# Mutating a nanobody against a Burkholderiales DUF3293 protein

The target was a DUF3293 domain-containing protein from Burkholderiales: MTAIDPALLKAYRASEYRVQAQPPFILRVGHASVPLASLHAQYGVVCSAYITACNPFGRQVDAALNVLHQRQLAAELNARGAVFFPGVGIDPSGSWLGEPSFLVLGLDEDQARTLGNQHEQNAVLCCDEKAVPRLVFLR

The starting binder was a nanobody (VHH): QVQLQESGGGLVQAGGSLRLSCAASGNTYSLKIMGWYRQAPGKEREFVAAIDKDGYTAYADSVKGRFTISRDNAKNTVYLQMNSLKPEDTAVYYCASRSGNYWGQGTQVTVSS

Predicted structure:
Amino acid sequence: MTAIDPALLKAYRASEYRVQAQPPFILRVGHASVPLASLHAQYGVVCSAYITACNPFGRQVDAALNVLHQRQLAAELNARGAVFFPGVGIDPSGSWLGEPSFLVLGLDEDQARTLGNQHEQNAVLCCDEKAVPRLVFLR
Amino acid sequence: QVQLQESGGGLVQAGGSLRLSCAASGNTYSLKIMGWYRQAPGKEREFVAAIDKDGYTAYADSVKGRFTISRDNAKNTVYLQMNSLKPEDTAVYYCASRSGNYWGQGTQVTVSS
């Protein structure tokens, strides 16, 4: 088990996990989200996850390649019949190189870990019935 | 459990063309995105092009309009057609699945003035 760089951990915890729902909202690690709770209720689910296929192994890659990565993840989610919303993870500096992501309804922690590992991700964000996002490390 | 074998490299004059091939063997079911990377002497390896199983493509800006990636799923082979070659395209070209899972041994492309 490799220790996570403390600066990276701090950045993950300070990041905005934006969701392009109607209306749009922001998830923050450790903070209950009223809009997320409402979305869970609307779709009759008790959990969700915020995941990406961008930048496998934590290595930043060309934006064009990340489009293909996200297409593959979306195809897998569609094949599962999942309800998901586009999003973008943005670090505290407001970088324009934010990381395209999806909020996936009804995806529990075990499923999120499996999908995140299949896409070589360092972490995923898991939200339980209290709609409090929790950072889950895969590496 | 996947082996990638590049071929088609060589020496070519500026303005010329080459076609690289990458044959995949072994347990190829996991090869959803295949691509080409290159590394010039003294430089970091850089992305060139990628293609997914449905034929959608991505290209580095430096090669757009000159290079075309394609795949033949029946042959488990990915191709890189390189046209209008420039000396700065000189590099070892690597076939890869995703950004690091499986790599070929590389094929040298040298573009002379």
């Amino acid at each position: 088990m490799t220790a996570i760089d403390p600066a990276l951990l701090k950045a993950y915890r300070a990041s905005e996990y934006r969701v392009q729902a109607q209306p749009p909202f922001i998830l923050r690690v450790g903070h209950a989200s009223v809009p997320l709770a409402s979305l869970h209720a609307q779709y009759g689910v008790v959990c969700s996850a915020y995941i990406t296929a961008c930048n496998p192994f934590g290595r930043q890659v060309d934006a064009a390649l990340n489009v293909l990565h996200q297409r593959q993840l979306a195809a897998e989610l569609n094949a599962r019949g999942a309800v998901f919303f586009p999003g973008v993870g943005i670090d505290p500096s407001g970088s324009w190189l934010g990381e395209p992501s999806f909020l996936v309804l009804g995806l529990d922690e075990d499923q999120a870990r499996t999908l995140g590992n299949q896409h070589e991700q360092n972490a995923v964000l898991c939200c339980d019935e209290k709609a409090v996002p929790r950072l889950v490390f895969l590496r | 459990q996947v082996q990638l074998q590049e071929s088609g490299g060589g020496l070519v004059q500026a303005g010329g063309s080459l076609r690289l091939s990458c044959a995949a063997s072994g347990n190829t079911y996991s090869l959803k995105i295949m691509g080409w990377y290159r590394q010039a002497p003294g430089k970091e390896r850089e992305f060139v092009a990628a293609i997914d199983k449905d034929g959608y493509t991505a290209y580095a800006d430096s090669v757009k309009g000159r290079f075309t990636i394609s795949r033949d799923n029946a042959k488990n082979t990915v191709y890189l057609q390189m046209n209008s070659l420039k000396p700065e395209d000189t590099a070892v070209y690597y076939c890869a699945s995703r950004s690091g899972n499986y790599w070929g041994q590389g094929t040298q492309v040298t573009v002379s003035s």

Residues are numbered sequentially along each chain, not by an antibody scheme. Every structure and outcome here came from computer prediction, and none was measured at the bench.

The site was mostly helical. One stretch of the target offered nonpolar Ala64, Leu65, Val67 and Leu68, followed by polar His69, Arg71, Gln72 and Glu76. Helical Gln118 and His119 and the loop residues Pro56, Phe57, Asp62 and Glu120 completed the surface.

The starting nanobody used all three binding loops. In CDR1, Ile33 lay against target Leu68 and His69. In CDR2, Asp52 formed a salt bridge with target Arg71 and a hydrogen bond to Gln72, Tyr56 rested on target Arg71, and Ala58 met target Ala64 and Leu68. In CDR3, Arg98 paired with target Glu120 and hydrogen-bonded to the Gln118 backbone. Framework Phe47 covered target Asp62 and Leu65.

## Variant 1: Ala50 to Pro, Tyr56 to Ile

Mutating Ala50 to Pro and Tyr56 to Ile in CDR2 sent computed binding far below the starting baseline. Ala50 had grazed target Leu65 and Leu68, and Tyr56 had leaned on target Arg71, but the variant could not be placed reliably. Proline may have distorted the backbone, or the aromatic ring may have been missed.

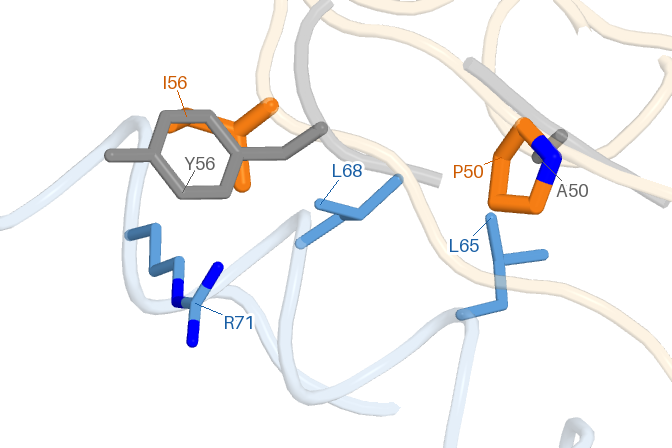
Binder Tyr56 to Ile and Ala50 to Pro, with old side chains gray, new ones orange, and target Leu65, Leu68 and Arg71 blue. These views use one predicted model apiece and draw its polar contacts as dashes; only those that persist from model to model count as bonds in the text.

## Variant 2: Lys32 to Arg, Asn101 to Asp

With Lys32 to Arg in CDR1 and Asn101 to Asp in CDR3, the design ranked higher and became the baseline. Both old residues had been marginal. Now Arg32 settled against target Gln72, Asp101 against target Phe57, and the unchanged Tyr29 against target Gln118. The added packing plausibly outweighed placing Asp101 near a like charge, target Glu120.

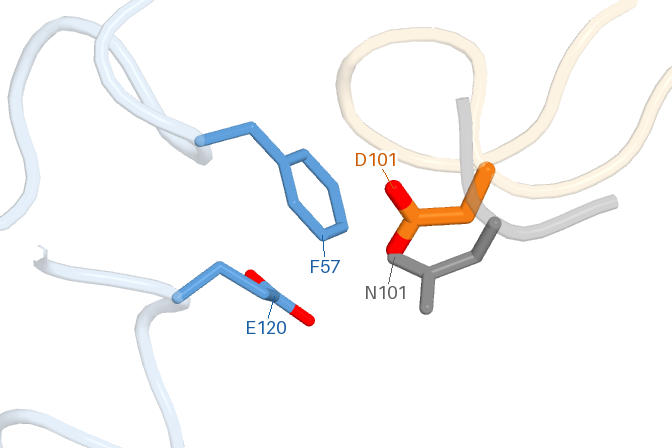
Binder Asn101 to Asp beside target Phe57 and Glu120.

## Variant 3: Tyr29 to Gly, Tyr59 to Phe, Ser99 to Arg

Tyr29 to Gly, Tyr59 to Phe and Ser99 to Arg together weakened the modelled interaction. In CDR1, glycine gave up the tyrosine's hydrogen bond to target Gln72 and its packing against Glu76 and Gln118. In CDR3, Ser99 had touched target Pro56 and hydrogen-bonded to His69, whereas the much longer arginine only brushed Glu120. Binder position 59 stayed peripheral, so the other mutations seemed likelier causes.

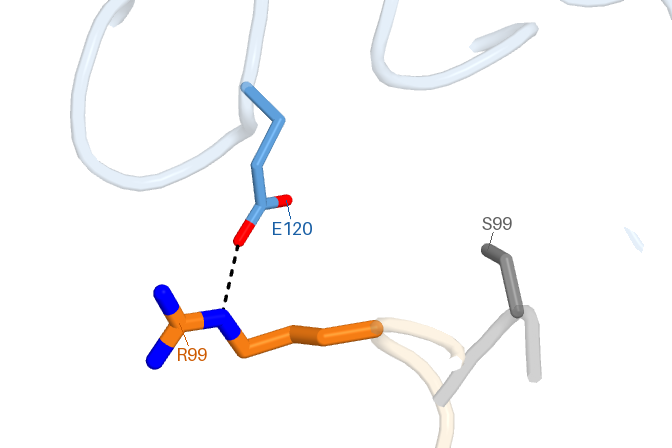
Binder Ser99 to Arg near target Glu120, with the old binder overlaid on the new pose.

## Variant 4: Ala58 to Gly, Asp101 to Ser

Ala58 to Gly with Asp101 to Ser left computed binding about level, and the baseline stood. Gly58 loosened contact with target Ala64 and Leu68, Ser101 did likewise with target Phe57, and binder Arg98 lost its backbone hydrogen bond to target Gln118. Removing a negative charge near target Glu120 may have compensated.

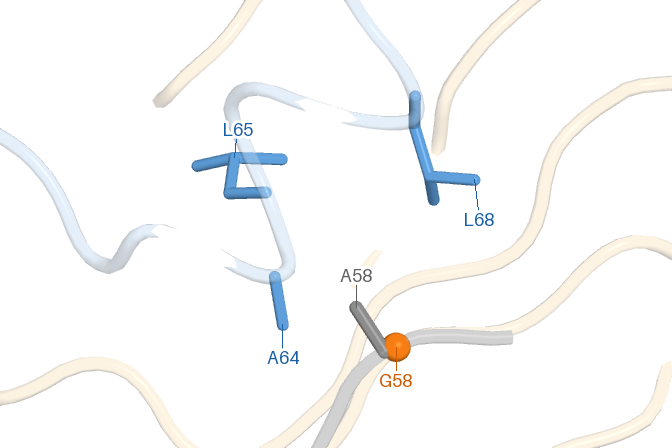
Binder Ala58 to Gly beside target Ala64, Leu65 and Leu68.

## Variant 5: Tyr29 to Leu, Thr57 to Leu

The variant carrying Tyr29 to Leu and Thr57 to Leu ranked lower. Leu29, with neither ring nor hydroxyl, kept none of the contacts with target Gln72, Glu76 and Gln118, and binder Asp101 came away from target Phe57. CDR2 position 57 skimmed target Leu68 either way, which suggested that this baseline relied on Tyr29.

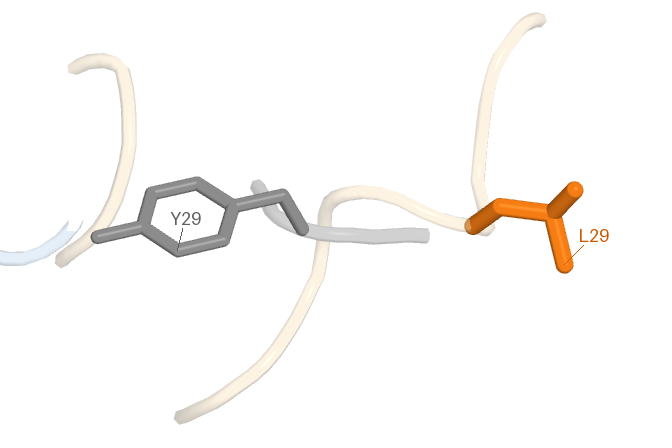
Binder Tyr29 to Leu, with the old binder overlaid on the new pose and no target residue near enough to draw.

## Variant 6: Ile33 to Tyr, Tyr56 to Gln, Arg98 to Ser

After Ile33 to Tyr, Tyr56 to Gln and Arg98 to Ser, computed binding fell sharply. Tyr33 added contact with target Leu65 and a hydrogen bond to His69, and Gln56 stayed on target Arg71, but Ser98 let go of target Gln118 and Glu120. The pose shifted, with binder Arg32 trading target Gln72 for Glu120. The bulkier Tyr33 may have displaced the binder, although no mutation was isolated.

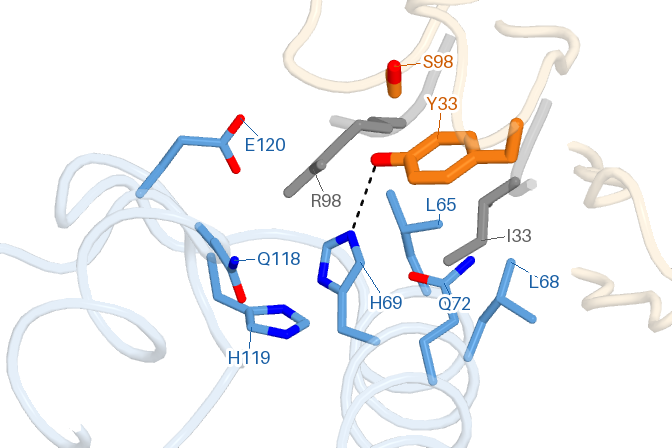
Binder Ile33 to Tyr and Arg98 to Ser among target residues including Leu65, Leu68, His69, Gln118 and Glu120.

## Variant 7: Tyr29 to Glu, Ile51 to Ser, Tyr56 to Leu

Combining Tyr29 to Glu, Ile51 to Ser and Tyr56 to Leu made the modelled interaction much weaker. Glu29 found no lasting partner, perhaps repelled by target Glu76, which the tyrosine had touched. Ser51 remained at the fringe of target Leu68 and Leu56 still met target Arg71, so the contacts revealed no cost at those positions.

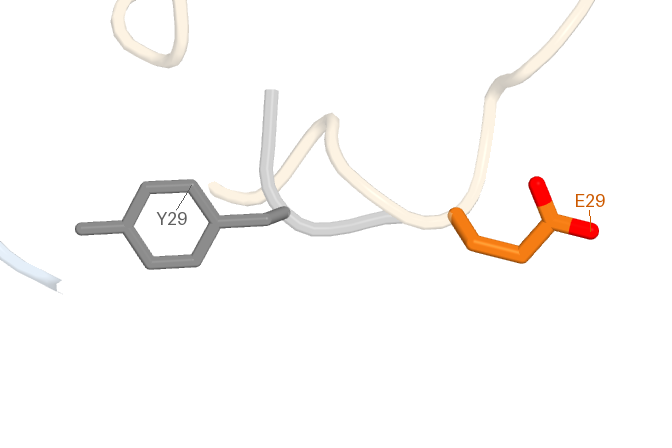
Binder Tyr29 to Glu, with the old binder superimposed on the new pose and no target residue within drawing range.

## Variant 8: Tyr56 to His, Asp101 to Gly

Tyr56 to His plus Asp101 to Gly ranked far lower. His56 kept the contact with target Arg71, but Gly101 left target Phe57, and binder Arg98 abandoned target Gln118 and Glu120 for Leu65. Glycine may have loosened CDR3, and the smaller histidine ring may have been a poor substitute for tyrosine.

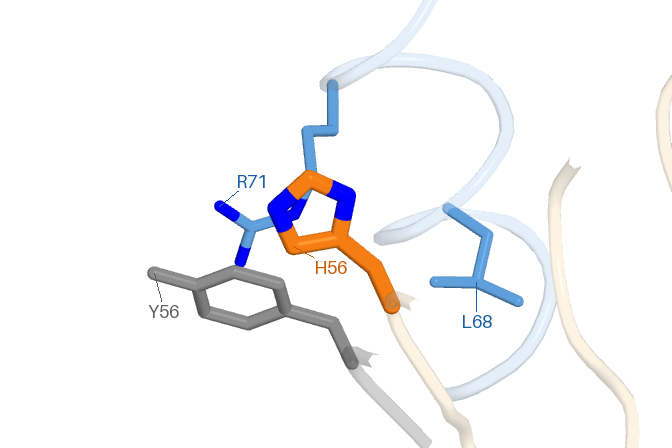
Binder Tyr56 to His beside target Leu68 and Arg71.

## Variant 9: Asp52 to Met, Ala58 to Gly, Asp101 to Ser

With Asp52 to Met, Ala58 to Gly and Asp101 to Ser, computed binding went up, and all three entered the baseline. Asp52 had by then only grazed target Leu68 and Arg71, whereas methionine lay across Leu68, Arg71 and Gln72. Binder Tyr56 gained target Val67 and Leu68, Gly58 made only light contact, and Ser101 hydrogen-bonded to target Glu120.

The other two mutations had been neutral in variant 4, so Met52 made the difference in this background. Its flexible, nonpolar chain probably suited the leucine and the carbon stems of the polar residues nearby.

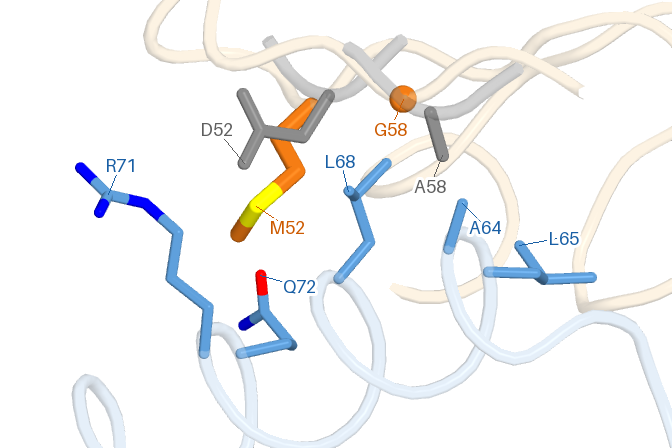
Binder Asp52 to Met and Ala58 to Gly along target Ala64, Leu65, Leu68, Arg71 and Gln72.

## Variant 10: Tyr29 to Phe, Met52 to Asp

Changing Tyr29 to Phe and Met52 to Asp brought computed binding down. Phe29 stayed against target Gln118 but lost the hydrogen bonds to its backbone and to His119. Asp52 formed a salt bridge with target Arg71, while binder Tyr56 withdrew from target Val67 and Leu68. The charge pair apparently could not repay these losses.

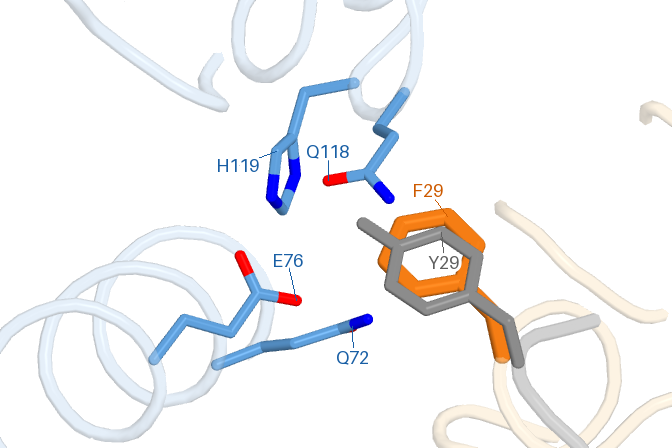
Binder Tyr29 to Phe near target Gln72, Glu76, Gln118 and His119.

## Variant 11: Tyr29 to Asn, Arg32 to Thr, Ser99 to Thr

Tyr29 to Asn, Arg32 to Thr and Ser99 to Thr left the ranking essentially unchanged and were not kept. Asn29 lost target Gln118 and His119, Thr32 still met target Gln72, and Thr99 exchanged the hydrogen bond to target His69 for packing against Pro56. Tyr29 was thus dispensable in this combination, for reasons the contacts left unclear.

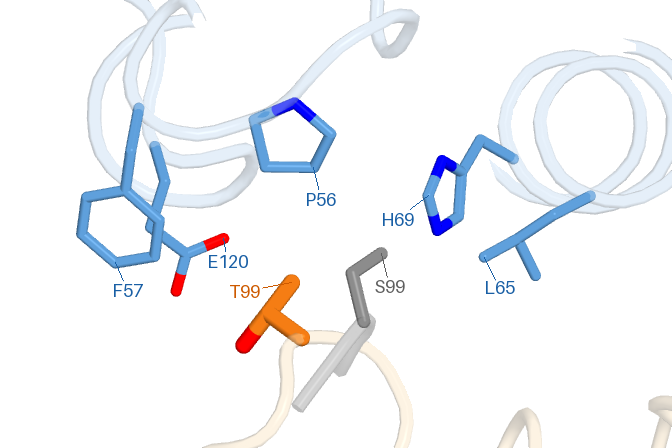
Binder Ser99 to Thr among target Pro56, Phe57, Leu65, His69 and Glu120.

## Variant 12: Thr28 to Ser, Arg98 to Asn

Thr28 to Ser with Arg98 to Asn strengthened the modelled interaction, giving a new baseline. CDR1 position 28 had no stable target contact before or after. Asn98 surrendered the salt bridge to target Glu120 and the hydrogen bond to the Gln118 backbone. Binder Arg32 now bonded to that backbone, while binder Tyr29 and Ser101 lost hydrogen bonds. With so much lost, the contacts did not readily explain the gain.

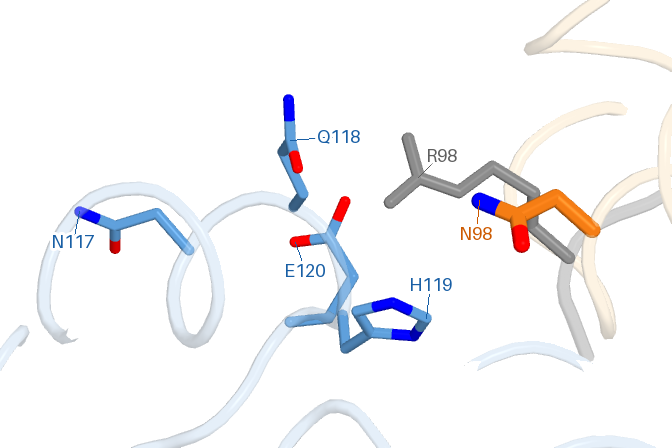
Binder Arg98 to Asn near target Asn117, Gln118, His119 and Glu120.

## Variant 13: Met52 to Arg, Tyr59 to His

Met52 to Arg and Tyr59 to His drove computed binding steeply down, leaving no trustworthy pose. Tyr59 had merely skirted target Asp62 and Ala64, whereas Met52 had covered target Leu68, Arg71 and Gln72. A positive charge facing that leucine and arginine was the likelier problem.

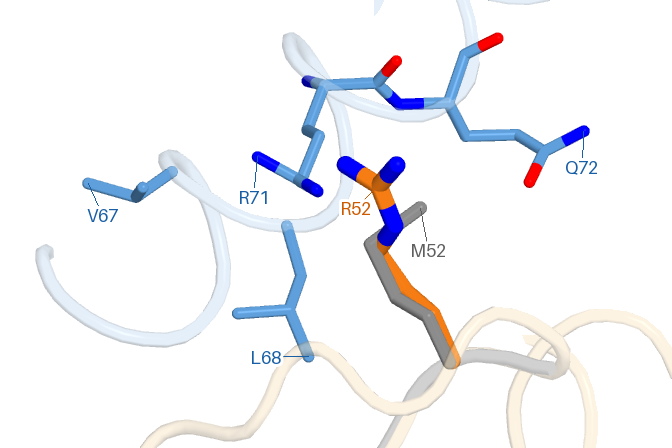
Binder Met52 to Arg, overlaid on the earlier design's pose, near target Val67, Leu68, Arg71 and Gln72.

## Variant 14: Met52 to Gly, Thr57 to Ile

With Met52 to Gly and Thr57 to Ile, the design ranked far below the baseline. Gly52 hardly reached target Leu68 and Gln72, and binder Tyr29 lost its hold on target Glu76. Binder position 57 remained marginal, again pointing to the value of methionine's packing.

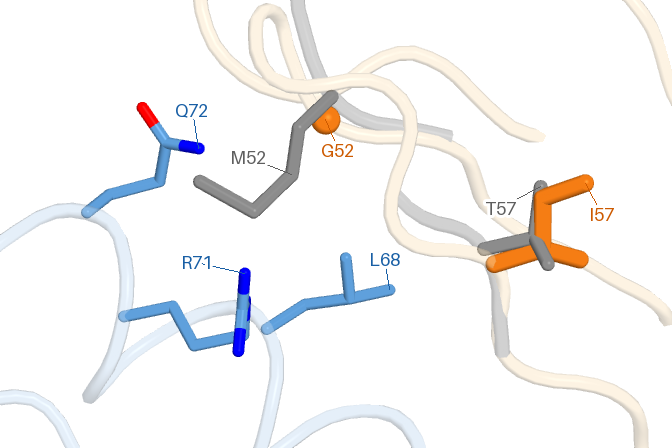
Binder Met52 to Gly and Thr57 to Ile beside target Leu68, Arg71 and Gln72.

## Variant 15: Gly58 to Ala, Ser101 to Asn

Reverting Gly58 to Ala and Ser101 to Asn held computed binding roughly steady, so the baseline stayed. Ala58 regained target Ala64 and Leu68, and Asn101 hydrogen-bonded to target Glu120, which the serine had only brushed. Binder Ile33 moved from target His69 to Gln72. Both mutated positions appeared tolerant of these modest swaps.

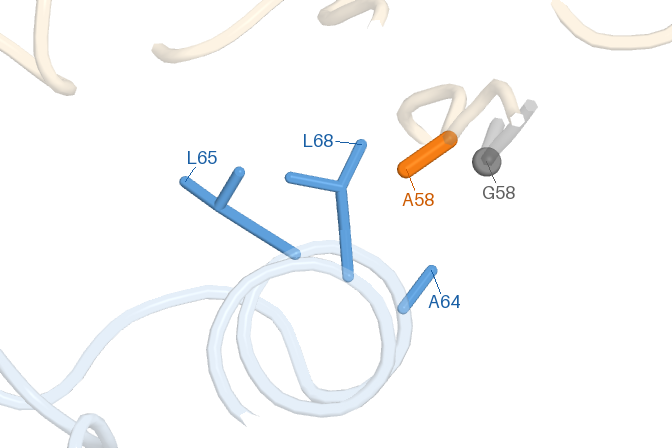
Binder Gly58 to Ala beside target Ala64, Leu65 and Leu68.

## Variant 16: Ala50 to Ile, Asp54 to Ile

The CDR2 mutations Ala50 to Ile and Asp54 to Ile greatly weakened the modelled interaction, and no dependable pose emerged. Ile50 may have crowded target Leu65 and Leu68, which alanine had just reached, while Ile54 could not replace the aspartate's salt bridge with target Arg71. Either might have been responsible.

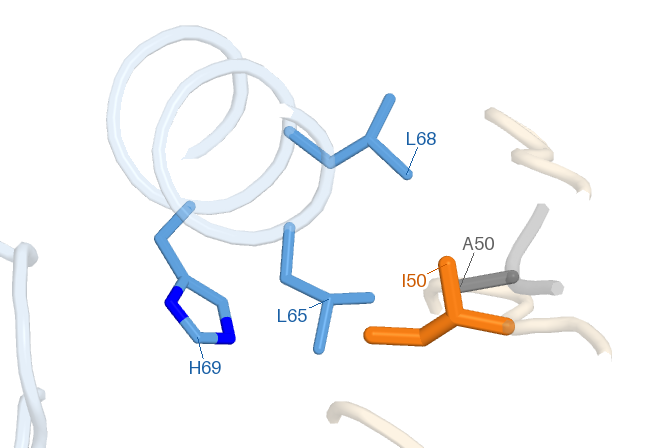
Binder Ala50 to Ile near target Leu65, Leu68 and His69.

## Variant 17: Met52 to Glu, Tyr56 to Asp, Gly58 to Met

Met52 to Glu, Tyr56 to Asp and Gly58 to Met together ranked far lower, with the binder's placement uncertain. Acids replaced the side chains covering target Val67, Leu68 and Arg71, and were probably ill suited to that partly nonpolar surface despite the arginine's charge. Met58 may also have been too large beside target Ala64.

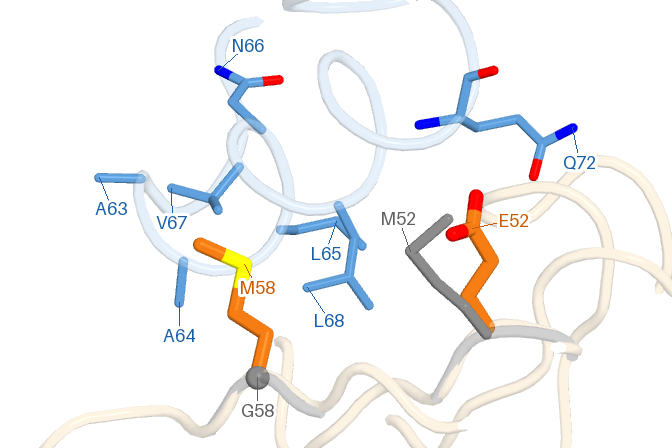
Binder Met52 to Glu and Gly58 to Met, overlaid on the earlier design's pose, near target residues including Ala64, Val67, Leu68 and Gln72.

## Variant 18: Thr57 to Trp, Ser99 to Ala

After Thr57 to Trp and Ser99 to Ala, computed binding went down. Ala99 sat against target Pro56 and His69 but lacked the hydroxyl that had bonded to the histidine. Trp57 still only skimmed target Leu68, and binder Tyr56 lost target Val67. Either loss could have contributed.

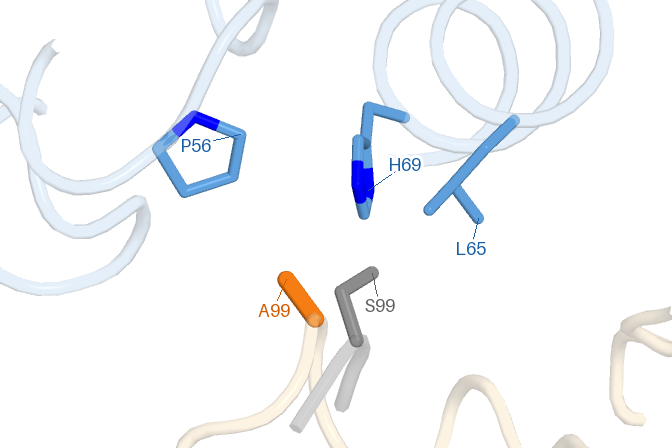
Binder Ser99 to Ala near target Pro56, Leu65 and His69.

## The final design and what the target wants

The best design was variant 12, which ranked far above the start and had a confidently predicted interface. It carried Thr28 to Ser, Lys32 to Arg, Asp52 to Met, Ala58 to Gly, Arg98 to Asn and Asn101 to Ser.

Its sequence was: QVQLQESGGGLVQAGGSLRLSCAASGNSYSLRIMGWYRQAPGKEREFVAAIMKDGYTGYADSVKGRFTISRDNAKNTVYLQMNSLKPEDTAVYYCASNSGSYWGQGTQVTVSS

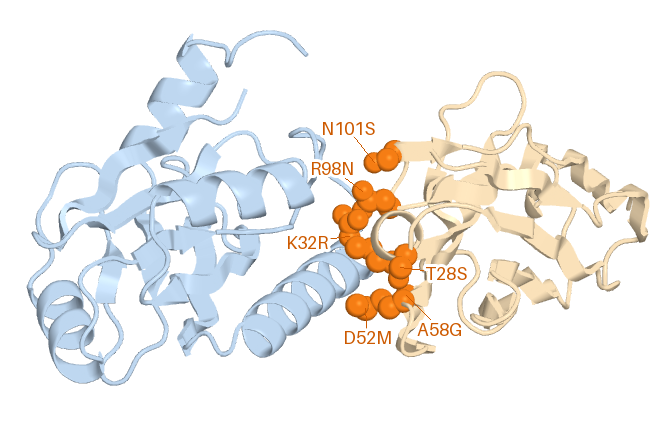
The final complex, with the target pale blue, the binder pale orange, and side chains that differ from the start as orange spheres.

The predictions favored covering the helix around target Leu68 with nonpolar and aromatic side chains. Binder Met52 had the clearest support, with Ile33, Phe47 and Tyr56 completing the patch. Every variant replacing Tyr56 ranked far lower, though always alongside other mutations.

Around that patch, the favored design placed polar partners: acidic Asp54 at target Arg71, the small hydroxyl of Ser99 at target His69, Tyr29 at target Glu76, and Arg32 at the target's Gln118 backbone. The last three could be replaced together by small polar residues without evident cost. Small side chains suited binder positions 50 and 58, serine or asparagine suited 101, and 98 needed no salt bridge.

The predictions argued against charge or glycine at binder position 52 and, less certainly, against proline or bulk at 50 and large residues at 58 or 99. Enlarging position 57 added no packing there. Overall, they favored close coverage of the helix over additional charge pairs.